# Substitutions in a minibinder against a Sec39 domain-containing protein

The target was a Sec39 domain-containing protein from Rotaria sp. Silwood2.

Target sequence: MNKINISIGTELYHDLERICRHRLPSQILSNLFVSSLLKSDSIECFQIVRSMLLRNHIPLIIQAAIDYIDSAKNGQDKSIILAKHCLDLIDDQYLVVNERNLIESQNICDFFHYSITPLEIRRHPNPIKIIPAILNSNPQAYKNTSKLISLSLYLQTGNKQDKKDRCMLYIAEHCLKVIYFSYFE

Starting minibinder, 68 residues: MTEKEREERKEKYREALSAIIELARELTLDSKRELLETLFRIFKEVPDPDRREQYASLISEVIRAFLS

A model of the two together, with the target as the first chain:
């Protein structure tokens, strides 16, 4: 099935190139064709992109992955599956670390049952503040220090130790409040 | 307050204390200082002298963890 679809896709591209030869530069045509395949919501079409992939297509793939992520309601959304398949087309994982980290951030937010979308995380004015928001909304969250620390590392760039420390401080402050209420309430 | 509610409070206390001690061992010096400042700030807000003594005991436990 995939071998047949790739052959048909390749033949279609060559037919389009012959028709457009003197009217449209080859690189512009390949970009339009690849962009159409990436918007198809079809993993089979992504395999056609893999078979004809050029370096100049990498920004198109990243943008398509971002568009799929931004359309998702949670980490289990079909759009996240499509985004992961787009990101898998790129061999150099350093090029897509931000997009993969956003997906992981959403998975951890879902684990804690925190109501947020990937778009809201990406556009969050101060993403580290999601940590105390989870702590305040989920009474059991403070018990899972390792997942909260992982989330803090995925949420933003910067010094790993600084992010870990800030998260640990948020957890410790929450624990102090738990202890305080145990004595007064 | 029921006996079940008393046991739940004791368990929450032990879990929260264990989490703080584990976190204290991994914090940088600057972050340890910030945590201690937070502990003392909350301590000043405690109105009951008996509970202040218990909170001071907690601060002592955290300081010992910092030094180990």
């Amino acid at each position: 099935m995939n071998k047949i679809n790739i052959s048909i896709g390749t033949e279609l591209y060559h037919d389009l190139e012959r028709i457009c030869r003197h009217r449209l530069p080859s690189q512009i045509l390949s970009n339009l064709f690849v962009s159409s395949l990436l918007k198809s919501d079809s993993i089979e079409c992504f395999q056609i992109v893999r078979s004809m992939l050029l370096r100049n297509h990498i920004p198109l793939i990243i943008q398509a992955a971002i568009d799929y992520i931004d359309s998702a309601k949670n980490g289990q959304d079909k759009s996240i599956i499509l985004a992961k398949h787009c990101l898998d087309l790129i061999d150099d994982q350093y090029l897509v670390v931000n997009e993969r980290n956003l997906i992981e951030s959403q998975n951890i937010c879902d684990f804690f049952h925190y109501s947020i979308t990937p778009l809201e995380i990406r556009r969050h004015p101060n993403p580290i503040k999601i940590i105390p928001a989870i702590l305040n909304s989920n009474p059991q969250a403070y018990k899972n220090t390792s997942k909260l620390i992982s989330l803090s590392l995925y949420l933003q760039t910067g010094n790993k130790q600084d992010k870990k420390d800030r998260c640990m401080l948020y957890i410790a402050e929450h624990c102090l409040k738990v202890i305080y209420f145990s004595y007064f309430e | 307050m029921t006996e079940k509610e008393r046991e739940e409070r004791k368990e929450k206390y032990r879990e929260a204390l264990s989490a703080i001690i584990e976190l204290a061992r991994e914090l940088t010096l600057d972050s340890k200082r910030e945590l201690l400042e937070t502990l003392f700030r909350i301590f000043k807000e405690v109105p009951d002298p008996d509970r202040r003594e218990q909170y001071a005991s907690l601060i002592s436990e955290v300081i010992r963890a910092f030094l180990s």

All structures and binding outcomes here were predicted by computation, and none was measured.

## Candidate 1: K12F

Binder K12, in helix 1, only grazed target Y142, V178 and S182. With phenylalanine there, the candidate ranked lower, and the starting sequence remained the working design. No reliable bound arrangement emerged, so contacts could not explain the loss. This peripheral position may have suited a flexible, charged side chain better than an aromatic ring.

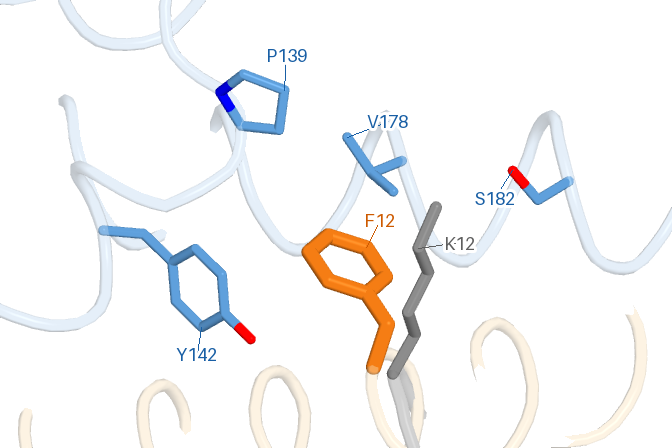
K12F near target Y142, V178 and S182, with the old side chain in gray, the new one in orange and target residues in blue. Throughout, dashed lines are the polar contacts of just the one model drawn; the text counts only contacts that most of the models share.

## Candidate 2: L27M

In the loop after helix 1, binder L27 rested against target M168. The modelled interface improved with methionine, and this became the working design. M27 reached both M168 and L169, probably because its longer, unbranched chain could follow that hydrophobic surface. Elsewhere, binder L23 picked up target T145, while binder R9 lost its hydrogen bond to the backbone of target S182.

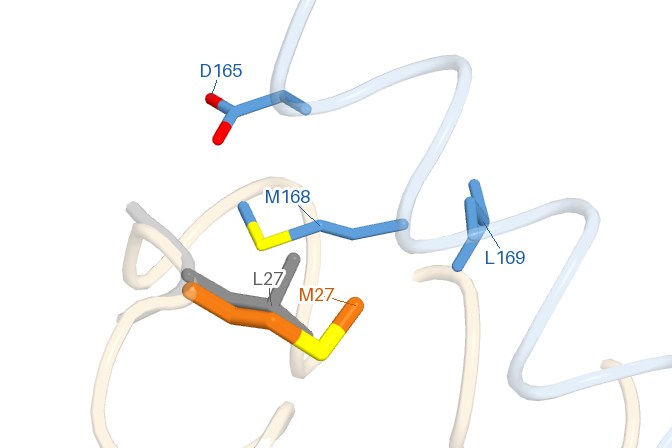
L27M beside target D165, M168 and L169.

## Candidate 3: L23F

Binder L23, in helix 1, sat among target T145, M168, I171 and A172. Phenylalanine was predicted to be harmless but no better, so leucine stayed. The ring retained all those partners except A172. Hydrogen bonds appeared elsewhere, including the one from binder R9 to target S182, while some packing was lost. The largely nonpolar patch apparently accepted a larger hydrophobe without rewarding it.

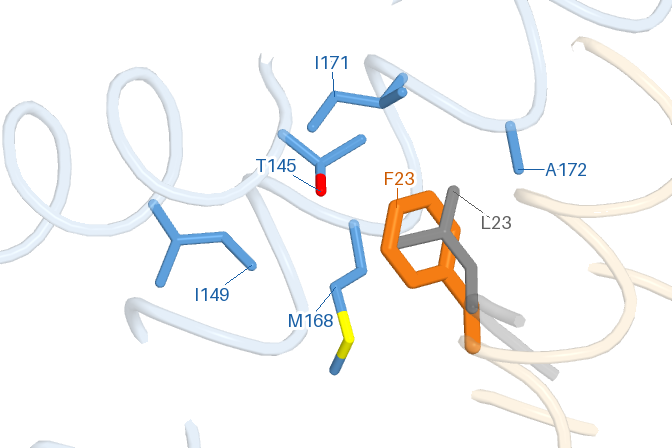
L23F among target T145, M168, I171 and A172.

## Candidate 4: I20R

Binder I20, also in helix 1, lay against target C175 and L176. The arginine candidate ranked far lower and was dropped. It could not be placed convincingly on the target. A likely cause was the cost of burying a long, charged side chain against a hydrophobic surface.

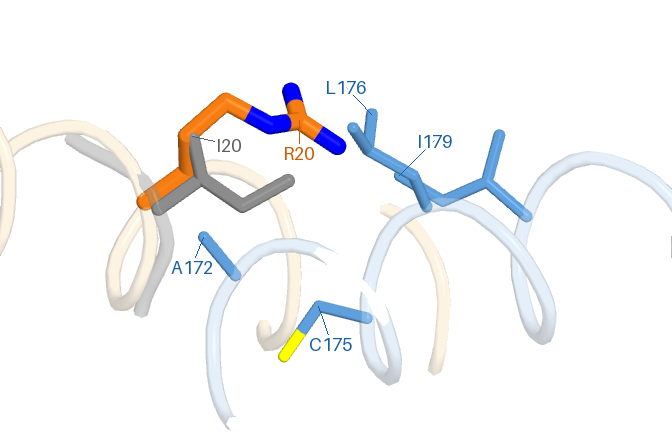
I20R facing target C175, L176 and I179.

## Candidate 5: L17D

Binder L17, in helix 1, made only glancing contact with target I179. Aspartate was computed to be highly unfavorable and was not kept. The binding geometry became uncertain, and so small an original contact hardly explained the drop. Leucine may have supported the binder's own fold, which a charged residue with poor helix propensity could disturb.

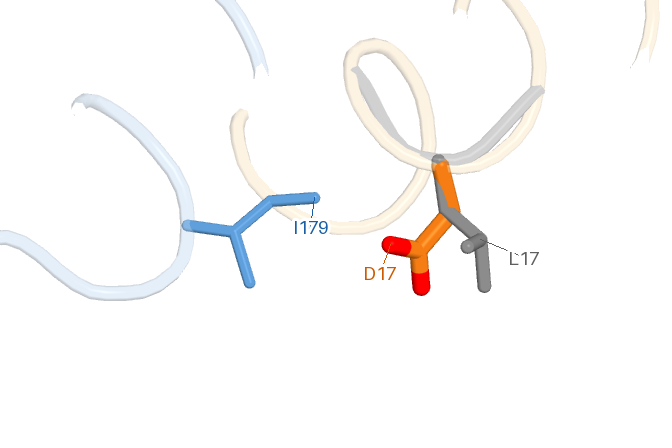
L17D near target I179.

## Candidate 6: E26M

At the end of helix 1, binder E26 formed a salt bridge with target K164 and leaned on M168. Methionine left the ranking essentially unchanged, and the working design kept glutamate. M26 still touched M168 but gave up the salt bridge, while binder R9 gained packing and a hydrogen bond with target S182. Either the charge pair mattered little or those gains offset its loss.

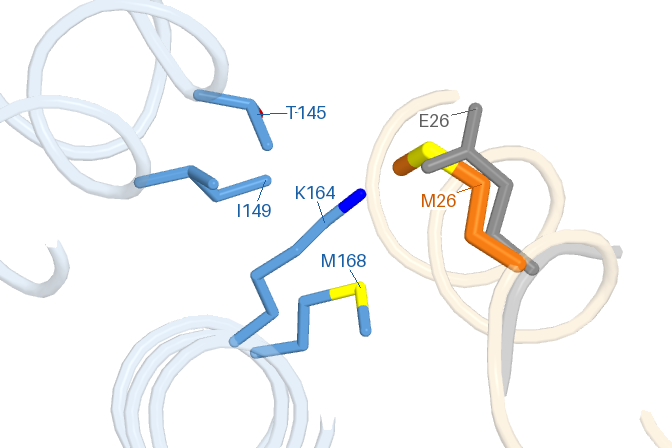
E26M beside target K164 and M168.

## Candidate 7: Y13K+R51W

Binder Y13, in helix 1, contacted target I179 and Y183. Binder R51, in helix 3, lay against target F184 and hydrogen-bonded to its backbone. The double substitution was expected to give a weaker binder and was discarded. No dependable complex was predicted. Losing the tyrosine's aromatic surface or the arginine's hydrogen bond could each have hurt, but neither substitution was tried alone.

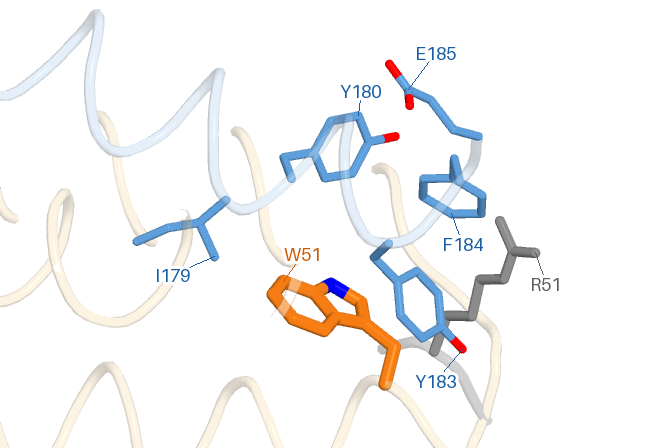
R51W near target Y180, Y183, F184 and E185.

## Candidate 8: E26Q+I59V

This pair changed binder E26, the partner of target K164 and M168, along with binder I59, which sat in helix 3 without a consistent target contact. The candidate ranked higher, and both substitutions entered the working design.

Q26 held on to M168 without the salt bridge, and V59 likewise had no lasting partner on the target. Hydrogen bonds involving backbone atoms appeared between binder R9, T28 and R51 and target S182, D165 and Y183, respectively, although T28 lost its packing against D165. The binder may have settled a little differently, but the gain could not be assigned to either substitution.

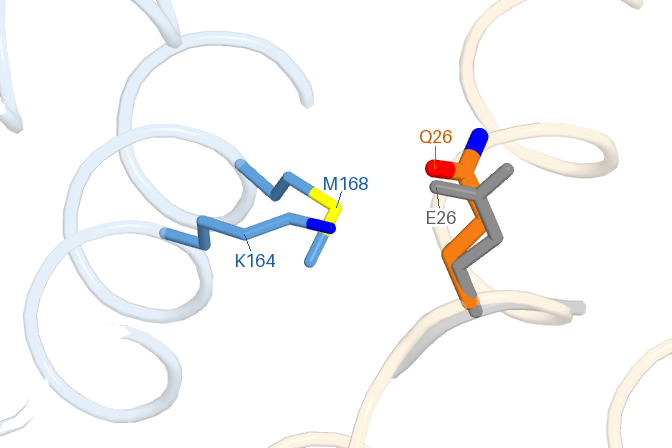
E26Q next to target K164 and M168.

## Candidate 9: I20N+L35M

Binder I20 covered target C175 and L176, while binder L35, in helix 2, touched target A172. Together, the substitutions were predicted to be very harmful, and neither was retained. The model offered no trustworthy binding mode. As with arginine, a polar residue at position 20 probably suited the nonpolar surface poorly, though L35M could also have contributed.

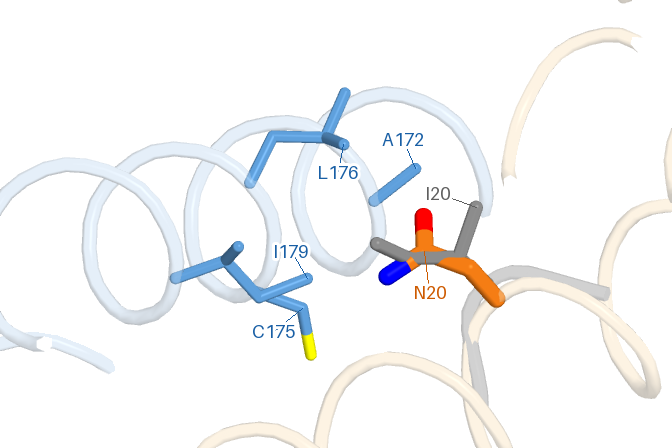
I20N opposite target A172, C175 and L176.

## Candidate 10: A19V

Binder A19, in helix 1, scarcely reached target Y142 and C175. Valine was computed to be favorable and joined the working design. It made fuller contact with both residues, and binder Q26 gained a hydrogen bond to target K164. The two extra methyl groups plausibly filled space that alanine had left empty.

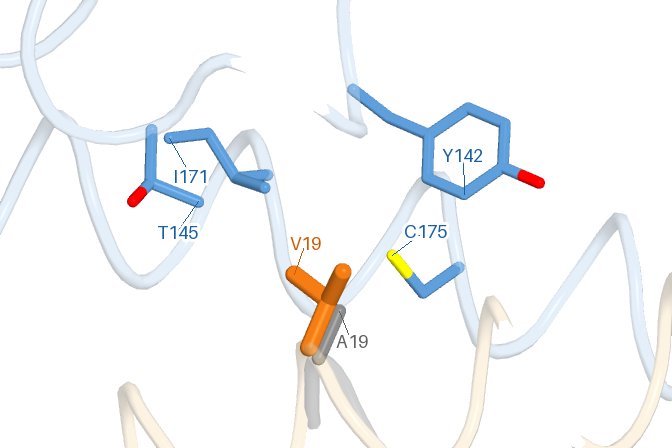
A19V beside target Y142 and C175.

## Candidate 11: F43L

From helix 2, binder F43 spanned target L176, Y180 and F184. The modelled interface deteriorated with leucine, so phenylalanine stayed. L43 had no persistent target contact. Several interactions elsewhere also disappeared, although binder R9 gained a hydrogen bond to the backbone of target E185. Leucine was hydrophobic too, but seemingly lacked the reach and flat face needed for this aromatic-rich patch.

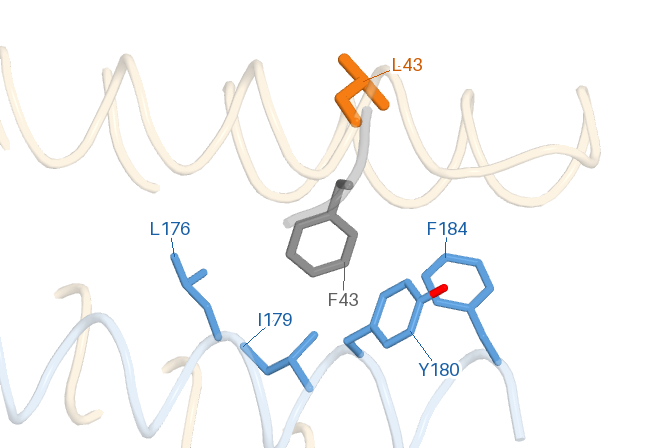
F43L near target L176, Y180 and F184.

## Candidate 12: L17F

Binder L17, which just brushed target I179, was changed this time to phenylalanine. The candidate ranked lower and was set aside. F17 engaged I179 no better, while binder Q26, L35 and F43 lost interactions with target K164, A172 and Y180, respectively. Taken with L17D, this suggested that both size and hydrophobicity mattered here, perhaps for holding the binder's helices in position.

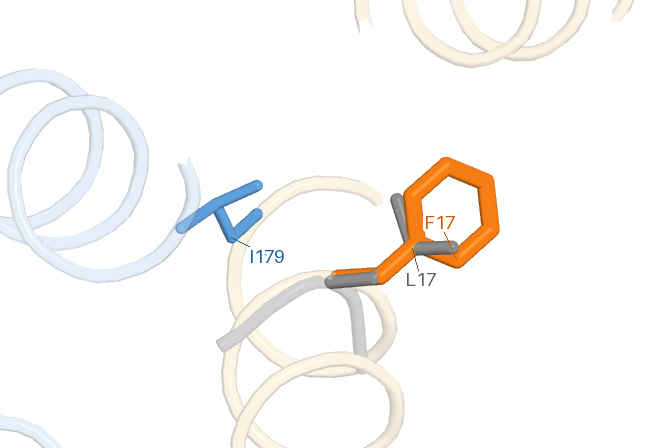
L17F alongside target I179.

## Candidate 13: L23H

Binder L23 occupied the patch formed by target T145, M168, I171 and A172. The histidine version was expected to be a much weaker binder, and the working design stood. Its placement on the target was unresolved. Since phenylalanine had been tolerated, histidine's polarity was a likelier cause than its ring shape.

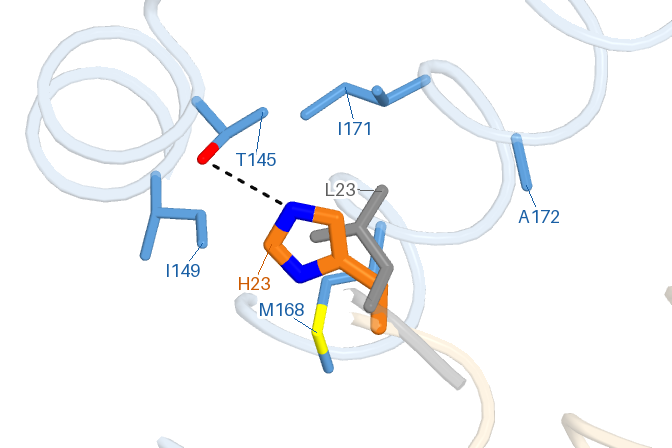
L23H among target T145, M168, I171 and A172.

## Candidate 14: T38R

Binder T38, in helix 2, sat against target E173. Arginine was predicted to be harmful and was not carried forward. R38 did form a salt bridge with E173, but the one between binder E34 and target R166 vanished. Binder Q26 also lost its hydrogen bond to target K164, and binder I42 its contact with target Y180. Accommodating the long side chain may have cost more than the new charge pair returned.

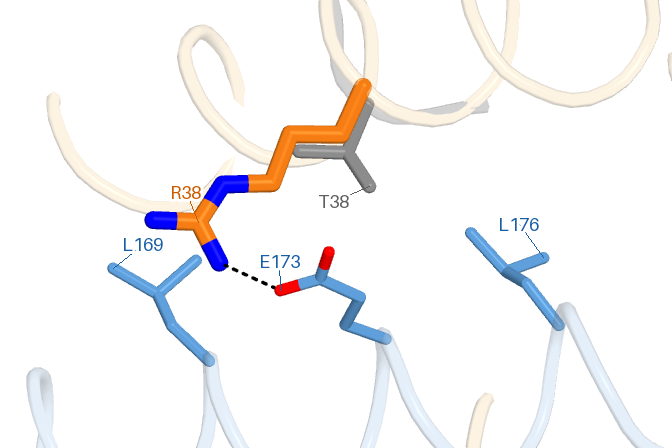
T38R near target L169, E173 and L176.

## Candidate 15: A16L

Binder A16, in helix 1, nestled against target C175, V178 and I179. Leucine was predicted to be helpful and was adopted. L16 kept those partners and added target Y142, suggesting that there had been room for more hydrophobic bulk. Binder R9 and Y13 gained backbone hydrogen bonds with target Y183, while binder L35 lost contact with target A172.

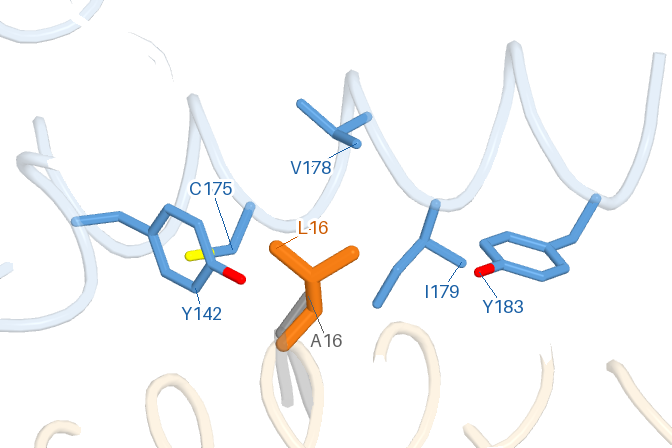
A16L among target Y142, C175, V178 and I179.

## The final design

The best design carried A16L+A19V+E26Q+L27M+I59V. It ranked far higher than the starting sequence, and its interface was predicted with confidence.

Final sequence: MTEKEREERKEKYRELLSVIIELARQMTLDSKRELLETLFRIFKEVPDPDRREQYASLVSEVIRAFLS

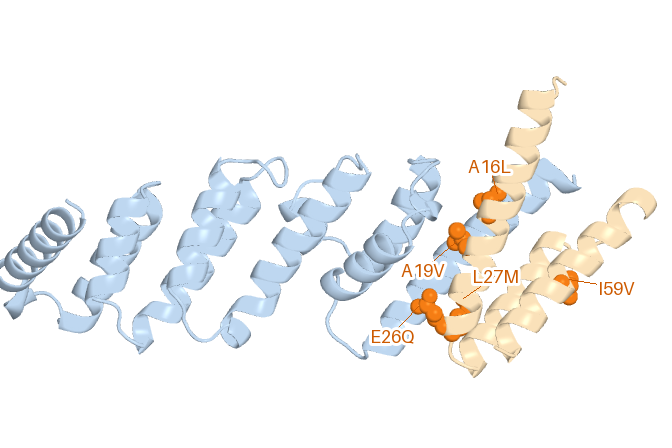
The whole final complex, with the target in pale blue, the binder in pale orange and side chains that differ from the start as orange spheres.

## What this target wanted from a binder

The predictions favored close hydrophobic coverage of the target's helical surface from M168 to F184, together with Y142 and T145. On binder helix 1, that meant aliphatic side chains at L16, V19, I20 and L23. Positions 16 and 19 benefited from growing beyond alanine, and 23 also accepted phenylalanine. Flexible methionine at binder 27 suited target M168 and L169, while aromatic F43, alongside L39 and I42, covered the region around target L176 and Y180.

Polar contacts accompanied this core in the final model. Binder E15, E34 and R41 paired with target K143, R166 and E173, respectively, and binder T28 and S31 hydrogen-bonded to target D165, though none of these binder positions was varied. Binder position 26 did not need a charge. Keeping binder Y13 and R51 near target Y183 and F184 was favored, on the evidence of one joint substitution.

The predictions argued against polar or charged residues at binder positions 20 and 23, shrinking F43 to leucine, and placing phenylalanine at 12. They also favored leaving L17 alone despite its slight target contact, and keeping the small T38 over an arginine whose new salt bridge came with losses elsewhere.